Researcher: The surface this antibody Fv covers is a mostly helical patch, with neighbouring loops, on a DUF3168 domain-containing protein from Paracoccaceae.

Target: MHIELRAILRASAPVAALCANRVDWGARPQGDDYPAIALHQVGGTQGHTLQGTDGLFQGRVQVDCYALHYSEARALAQAVKLTLDGYRQDGFRGVFLMEERDTSERGSNEADRPCRVSLDFFVNWRTAHV

Starting binder: VH: EVQLVQSGAEVKKPGSSVKVSCKASGYNIIDDFIHWVRQAPGQGLEWIGEILVDEVFIKYNQKFKDRATLTVDKSTSTAYMELSSLRSEDTAVYYCARISLTPRKFALDVWGQGTLVTVSS VL: DIQMTQSPSSVSASVGDRVTITCKASQSILIYLAWYQQKPGKSPKLLIYKASNLESGVPSRFSDSGSGTDFTLTISSLQPEDFATYFCQQILIPPRTFGGGTKVEIK

A model of the two together, with the target as the first chain:
Amino acid sequence: MHIELRAILRASAPVAALCANRVDWGARPQGDDYPAIALHQVGGTQGHTLQGTDGLFQGRVQVDCYALHYSEARALAQAVKLTLDGYRQDGFRGVFLMEERDTSERGSNEADRPCRVSLDFFVNWRTAHV
Amino acid sequence: EVQLVQSGAEVKKPGSSVKVSCKASGYNIIDDFIHWVRQAPGQGLEWIGEILVDEVFIKYNQKFKDRATLTVDKSTSTAYMELSSLRSEDTAVYYCARISLTPRKFALDVWGQGTLVTVSS
Amino acid sequence: DIQMTQSPSSVSASVGDRVTITCKASQSILIYLAWYQQKPGKSPKLLIYKASNLESGVPSRFSDSGSGTDFTLTISSLQPEDFATYFCQQILIPPRTFGGGTKVEIK
Repeated sequence: MHIELRAILRASAPVAALCANRVDWGARPQGDDYPAIALHQVGGTQGHTLQGTDGLFQGRVQVDCYALHYSEARALAQAVKLTLDGYRQDGFRGVFLMEERDTSERGSNEADRPCRVSLDFFVNWRTAHV
Repeated sequence: EVQLVQSGAEVKKPGSSVKVSCKASGYNIIDDFIHWVRQAPGQGLEWIGEILVDEVFIKYNQKFKDRATLTVDKSTSTAYMELSSLRSEDTAVYYCARISLTPRKFALDVWGQGTLVTVSS
Repeated sequence: DIQMTQSPSSVSASVGDRVTITCKASQSILIYLAWYQQKPGKSPKLLIYKASNLESGVPSRFSDSGSGTDFTLTISSLQPEDFATYFCQQILIPPRTFGGGTKVEIK
């Protein structure tokens, strides 16, 4: 699931046009170029949904869209929604936008305090066994 | 200078396979998209597939899904396209081309010189 | 799959003529269209990316208009080196399909 989701975003023309190859799981290192995407698997009941029988994943993924300017963070979030909402390929049985959080009021146009738009997706994925 | 250099022309019999190489020079292809496109004599361009070099992410045109295999050797910066069960209609010039993700361009900006594959019965 | 319908299939023109080539997508591709020029025996060459962006080294007589499904490549004053075949390609989603091509020939 992790490799496939990152690759889908990096293969998306709208996403790549804004943030190039800067799509990574986990925390963003200080000083990285913007715009950029950070992916997080969100906890809670995730262990129960992630313990599917064989090759099944069901859970939440948070997509953080960072940019120096708010308009860029919003544009990147829209590109992610265009790419992921309703996605049903590559083992994904469905990817659904659950929540969008606009946290740009906390950010600035300084490189160490970027604007951020966060998207929460429910992800339903199954590996093809080989 | 950024270049994609392809292997030389090949003559093949029907039912055999061909493996065309595409070597990147002047840059590292790790974060690039490599696309494969063919052109039969006097015909248009036909998209075969794409491989994101750093990821296990490969897409094929449905027409070639069961016969084409795209791979990359990262240590030599070389992409490969293998086409099996060749037929006479597979006679074409085969191109590799790239999309670089770094300049925020999303188009095939660098093309190999092409590899003529002739399938003769 | 997104089908790309390119017209005309050929055009005869003289040096100095204005040439227009259209490309229609079967569904919206937003701005994610590229134009290529191909001369006989040569690899395709990128002219325009993201519908309106001219590739470096391409003369300003080449331009594109359109978004969504309908796109037009214009050569404002045809030069001898512009006699070639032109292809559009949608790059939004795989398969990244090409138009059928337009051959621009000397009259």

Modeller: Every structure and binding outcome here comes from computation, with no experimental measurement. Binder residues carry HC or LC, for heavy or light chain; all others are the target's. Numbering is sequential along each chain, and the baseline is the best design so far.

Researcher: The first round changes HC Asp31 to Met and HC Leu101 to Asn. Both contact Asn21, and the aspartate salt-bridges Arg10. Does binding improve?

Modeller: No, predicted binding is far worse. No reliable pose emerges; lost charge pairing or lost packing could be responsible.

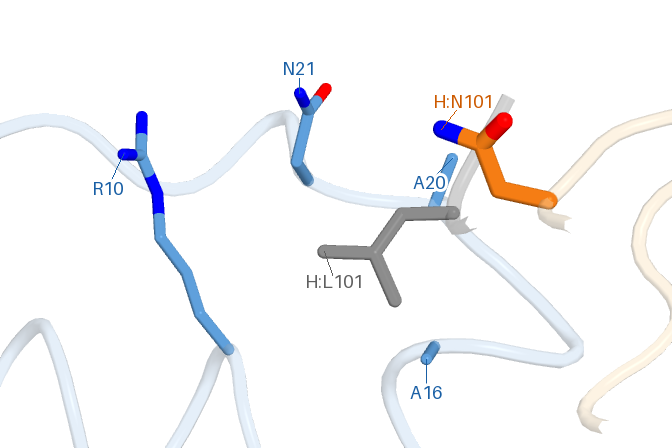
HC Leu101 to Asn, old side chain gray and new orange, with target Arg10 and Asn21 in blue. Only one of the repeated predictions is pictured each time, with dashes for its possible hydrogen bonds; some don't hold up in repeat predictions, and the text doesn't count them.

Researcher: Take HC Asp31 to Asn with HC Thr102 to Ser, where threonine grazes Ala20. Is this a poorer binder?

Modeller: No, it is predicted to be equivalent, so the baseline stays. Asparagine only brushes Arg10 and Asn21, serine brushes Ala20 and Asn21, and HC Arg104 gains a hydrogen bond to Tyr34's backbone. The aspartate's salt bridge seems dispensable.

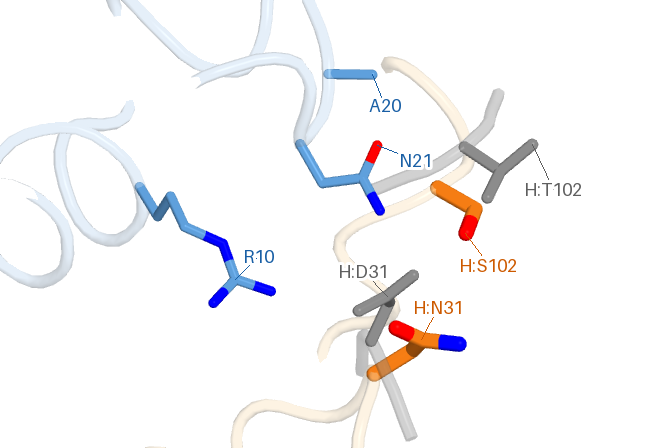
HC Asp31 to Asn and HC Thr102 to Ser, near target Arg10, Ala20 and Asn21.

Researcher: HC Phe33 to Lys and LC Tyr32 to Ile replace rings lying against Ala11 and against Ala13 and Pro14, respectively. Is binding tighter?

Modeller: No, far looser in the model, with no dependable pose. Lysine may bury a charge against nonpolar surface, though either edit could contribute.

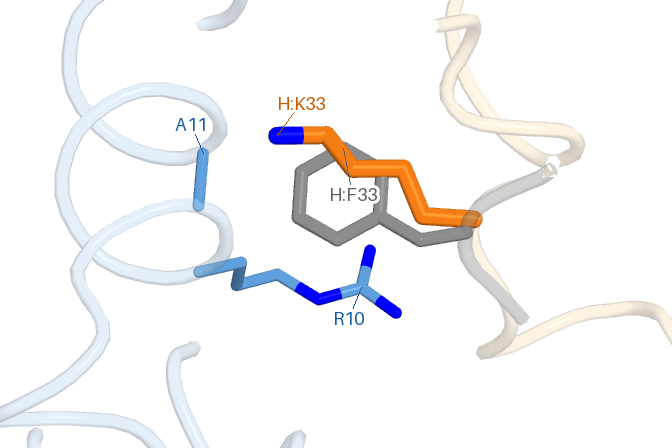
HC Phe33 to Lys, overlaid on the baseline pose, near target Arg10 and Ala11.

Researcher: HC Glu55 salt-bridges Arg6 and Arg10 and rests on Ala7. Should HC Glu55 to Met with LC Tyr32 to Trp increase affinity?

Modeller: No, a decrease is expected. The geometry is uncertain, but methionine cannot pair with arginines, and tryptophan may fit poorly.

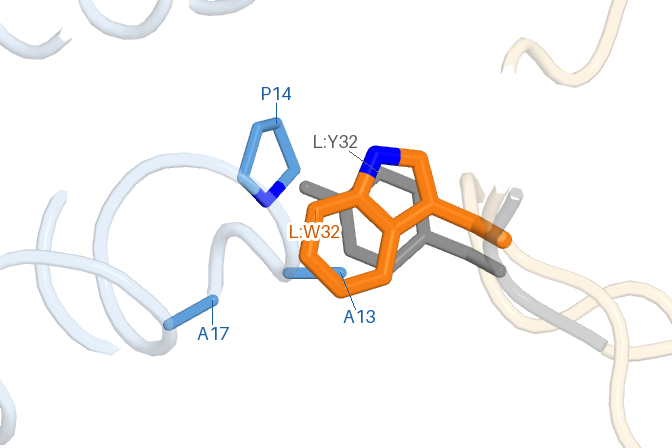
LC Tyr32 to Trp, near target Ala13, Pro14 and Ala17.

Researcher: How do HC Glu55 to Gln and LC Leu92 to Val, shortening a side chain against Pro14, alter the interaction?

Modeller: The predicted interaction is greatly diminished, leaving no trustworthy pose. Glutamine keeps the size but drops the charge, while valine may fall short of the proline.

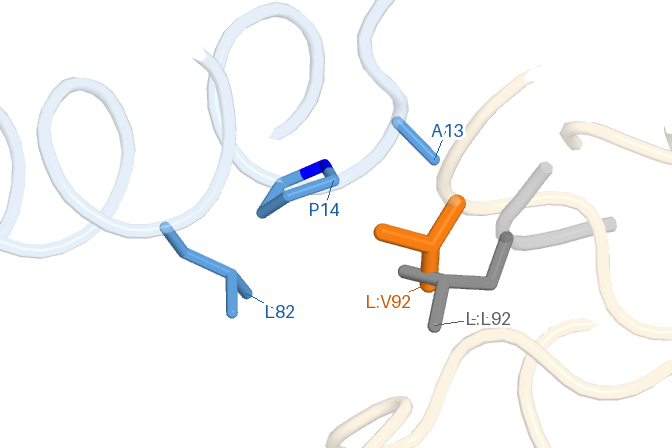
LC Leu92 to Val, near target Ala13, Pro14 and Leu82.

Researcher: HC Leu52 grazes Ala7 and Arg10, and HC Asp54 salt-bridges Arg10. Do HC Leu52 to Phe and HC Asp54 to Glu help?

Modeller: No, computed binding is much worse, and the placement is unresolved. Charge is preserved, so crowding is a plausible cause.

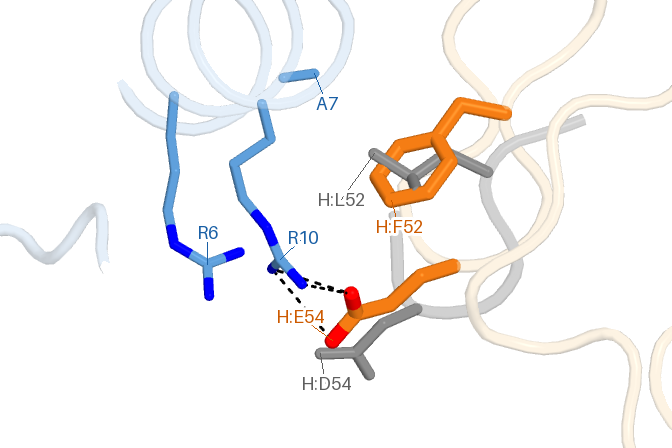
HC Leu52 to Phe and HC Asp54 to Glu, near target Arg6, Ala7 and Arg10.

Researcher: Does pairing HC Glu55 to Gln, at the arginines, with LC Tyr32 to Ile, at Ala13 and Pro14, give a poorer binder?

Modeller: Yes, far poorer by prediction, without a settled pose. Both edits appear in earlier losses, but neither is tested alone.

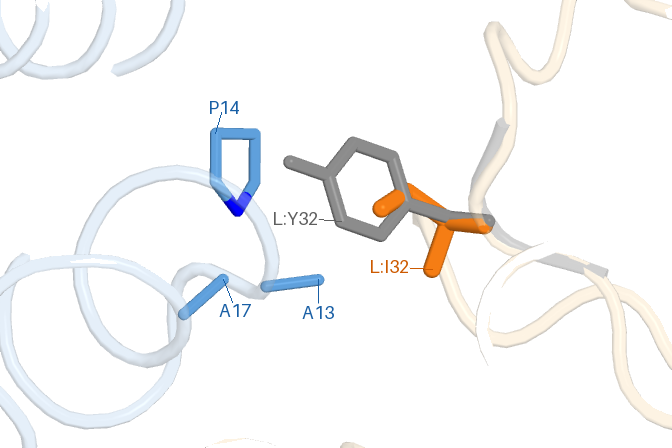
LC Tyr32 to Ile, overlaid on the baseline pose, near target Ala13 and Pro14.

Researcher: HC Asp31 to Glu and HC Lys59 to Tyr alter the salt-bridge partners of Arg10 and Asp90, respectively. Does this bind more tightly?

Modeller: No, much less tightly in the model, which cannot place it reliably. Tyrosine gives up the charge facing Asp90, and glutamate may be too long.

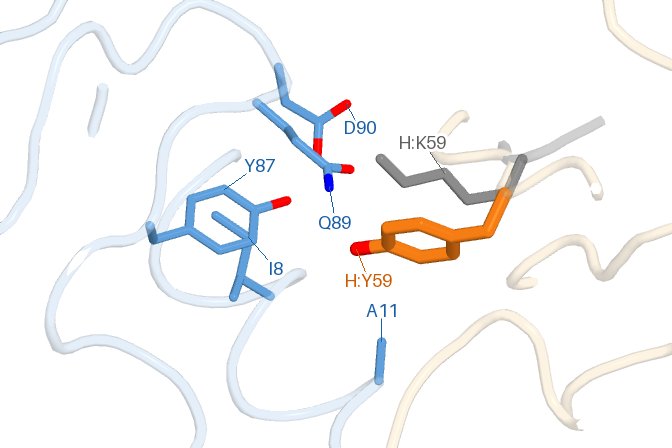
HC Lys59 to Tyr, near target Tyr87, Gln89 and Asp90.

Researcher: HC Phe33 sits against Ala11, and LC Ile91 skims Ala13. Should HC Phe33 to Leu with LC Ile91 to Leu raise affinity?

Modeller: Yes, an increase is expected, and both enter the baseline. Each leucine keeps its predecessor's contact, so the contacts don't explain the gain.

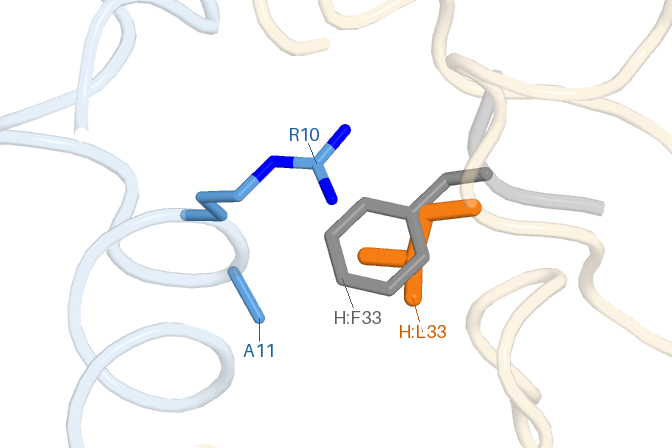
HC Phe33 to Leu, near target Arg10 and Ala11.

Researcher: HC Leu33 meets Ala11, while HC Phe106 covers Ala11, Ser12, Ala13 and Ala16. What do HC Leu33 to Glu and HC Phe106 to Asp do?

Modeller: They sharply diminish the modelled interaction. No credible pose remains, probably because alanines cannot compensate acids for losing their water.

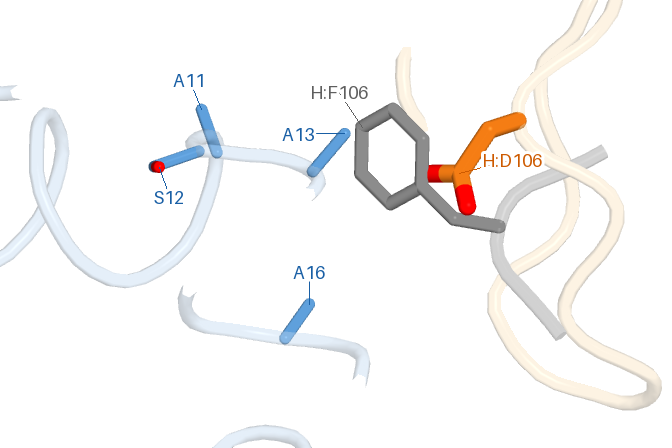
HC Phe106 to Asp, near target Ala11, Ser12, Ala13 and Ala16.

Researcher: HC Asp54 now only grazes Ile3 and Ala7, and HC Val56 leans on Ile3 and Glu4. Do HC Asp54 to Ile and HC Val56 to Tyr improve binding?

Modeller: Yes, predicted binding goes up, and both carry forward. Isoleucine brushes Arg10, and tyrosine holds no lasting contact. HC Phe57 trades Ala11 for Glu4 and Asp90, HC Lys59 settles against Asp90, and HC Asp31 loses its salt bridge. The benefit may come indirectly, through this rearrangement.

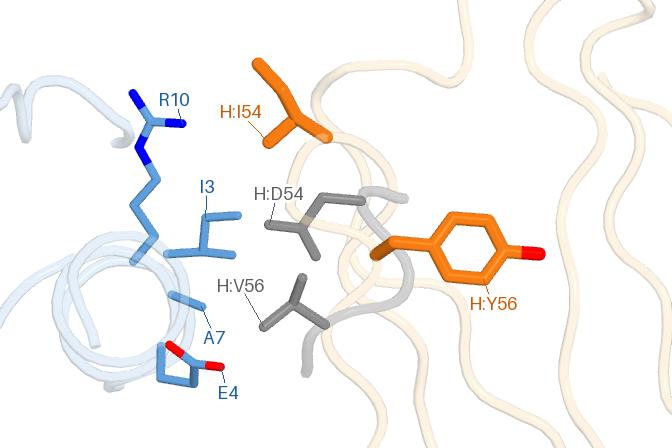
HC Asp54 to Ile and HC Val56 to Tyr, near target Ile3, Glu4, Ala7 and Arg10.

Researcher: HC Glu55 touches Ile3 and Ala7 and bridges both arginines; HC Phe106 still covers the alanine patch. Do HC Glu55 to Tyr and HC Phe106 to Val make a poorer binder?

Modeller: Yes, a far poorer one is predicted, with no clear pose. Losing both a charge and a broad ring probably removes too much.

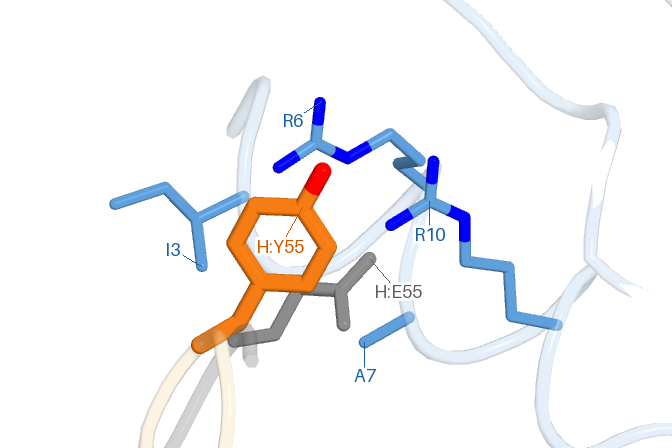
HC Glu55 to Tyr, overlaid on the baseline pose, near target Arg6 and Arg10.

Researcher: HC Asp31 now skims Asn21. HC Arg104 hydrogen-bonds Tyr34's backbone but sits near the similarly charged Arg22. Is binding tighter with HC Asp31 to Asn and HC Arg104 to Glu?

Modeller: No, about as tight in the model, so neither is kept. Asparagine hydrogen-bonds Asn21, while glutamate salt-bridges Arg22 and lies along Ala17 through Ala20. These gains may merely offset desolvation and the lost backbone bond.

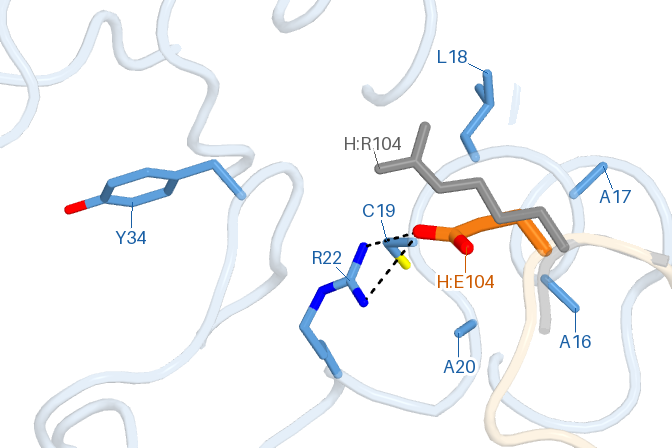
HC Arg104 to Glu, near target Ala17, Arg22 and Tyr34.

Researcher: HC Leu33 now just reaches Ala11, and LC Tyr32 still covers Ala13 and Pro14. Should HC Leu33 to Tyr with LC Tyr32 to Pro increase affinity?

Modeller: No, a large decrease is expected, and the pose is uncertain. Tyrosine might crowd Ala11, and proline might distort the light-chain loop.

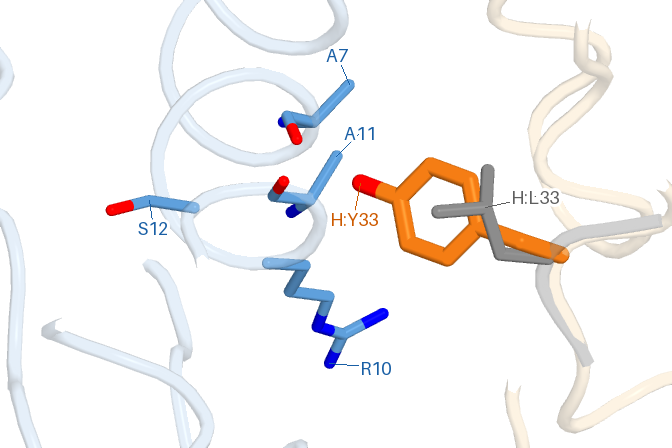
HC Leu33 to Tyr, overlaid on the baseline pose, near target Arg10 and Ala11.

Researcher: HC Ile54 brushes Arg10, while HC Glu55 pairs with Arg6 and Arg10. How do HC Ile54 to Glu and HC Glu55 to Asp alter the interaction?

Modeller: The predicted interaction is enhanced, and both join the baseline. Each acid salt-bridges both arginines, the aspartate rests against Ala7 and Arg10, and HC Arg104 reaches Leu18. Paired acids likely suit this positive patch. Glutamate at HC position 54 also features in round six, so that loss may reflect its different neighbours.

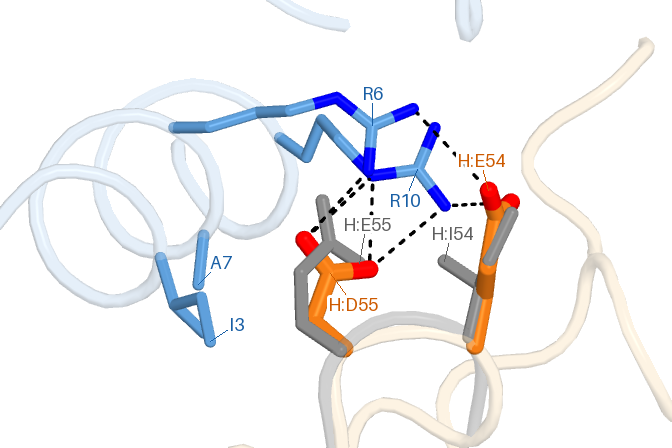
HC Ile54 to Glu and HC Glu55 to Asp, near target Arg6, Ala7 and Arg10.

Researcher: HC Phe57 spans Glu4, Ala7, Ile8 and Asp90, and HC Leu33 grazes Ala11. Do HC Leu33 to Trp and HC Phe57 to His improve binding?

Modeller: No, computed binding is far worse. Tryptophan presses on Ala11, which HC Phe106 loses, and histidine retains only Ala7. Other contacts shift too. Extra bulk may displace neighbours while the smaller ring covers less.

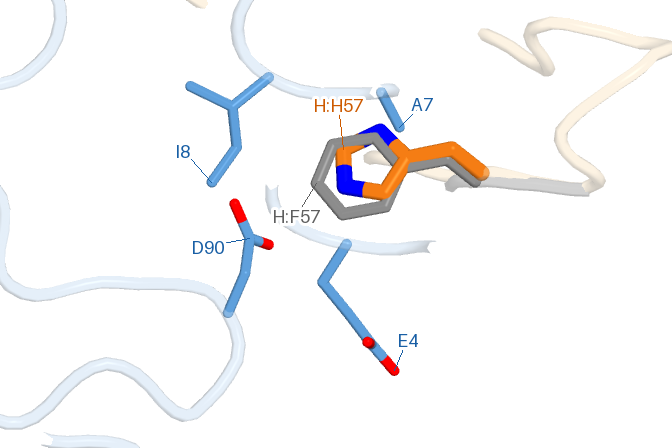
HC Phe57 to His, near target Glu4, Ala7, Ile8 and Asp90.

Researcher: Do HC Glu54 to Gln, at the arginine pair, and HC Phe106 to His, on the alanine patch, give a poorer binder?

Modeller: Yes, poorer by prediction. Glutamine replaces the salt bridges with hydrogen bonds, and histidine keeps only Ala13. HC Phe57 also loses Glu4, and HC Arg104 its Tyr34 bond. Reduced charge attraction and packing may both contribute.

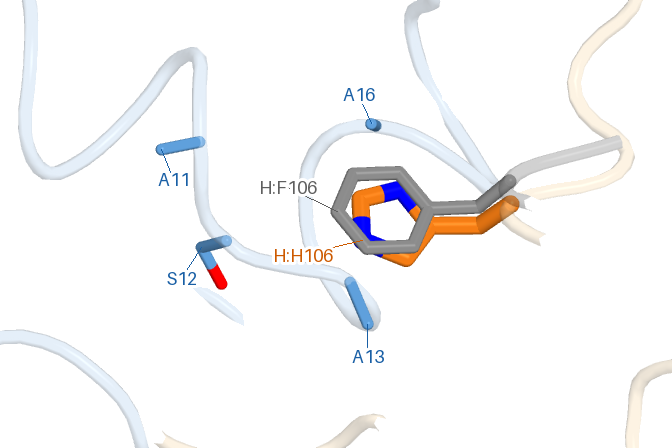
HC Phe106 to His, near target Ala11, Ser12, Ala13 and Ala16.

Researcher: Which design ranks highest overall?

Modeller: The round-fifteen design, predicted to bind far better than the start, with a confidently modelled interface. It carries HC Leu33, HC Glu54, HC Asp55, HC Tyr56 and LC Leu91.

Its sequence: VH: EVQLVQSGAEVKKPGSSVKVSCKASGYNIIDDLIHWVRQAPGQGLEWIGEILVEDYFIKYNQKFKDRATLTVDKSTSTAYMELSSLRSEDTAVYYCARISLTPRKFALDVWGQGTLVTVSS VL: DIQMTQSPSSVSASVGDRVTITCKASQSILIYLAWYQQKPGKSPKLLIYKASNLESGVPSRFSDSGSGTDFTLTISSLQPEDFATYFCQQLLIPPRTFGGGTKVEIK

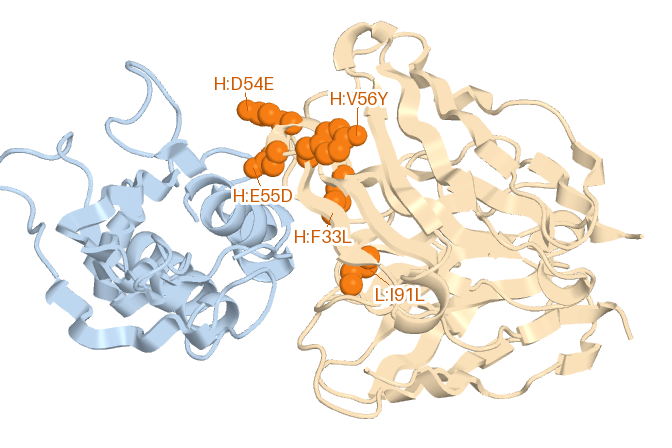
The whole final complex, target pale blue and binder pale orange, with side chains differing from the start as orange spheres.

Researcher: What does this target want from a binder?

Modeller: The predictions favor acids at HC positions 54 and 55, facing Arg6 and Arg10, and a positive HC Lys59 opposite Asp90. They favor broad rings for packing: HC Phe57 over Ala7 and Ile8, HC Phe106 over the alanine patch, and LC Tyr32 over Ala13 and Pro14. HC Leu101 at Arg10 and Asn21, LC Leu92 at Pro14, and LC Arg96 bonding to Ala11's backbone support these. HC position 31 tolerates asparagine, and HC position 104 either charge.

Because the edits come in pairs, individual preferences remain inferences. Still, the predictions favor leucine over charged or bulky residues at HC position 33, and argue against neutralizing HC position 55 or swapping those packing rings for smaller or more polar side chains.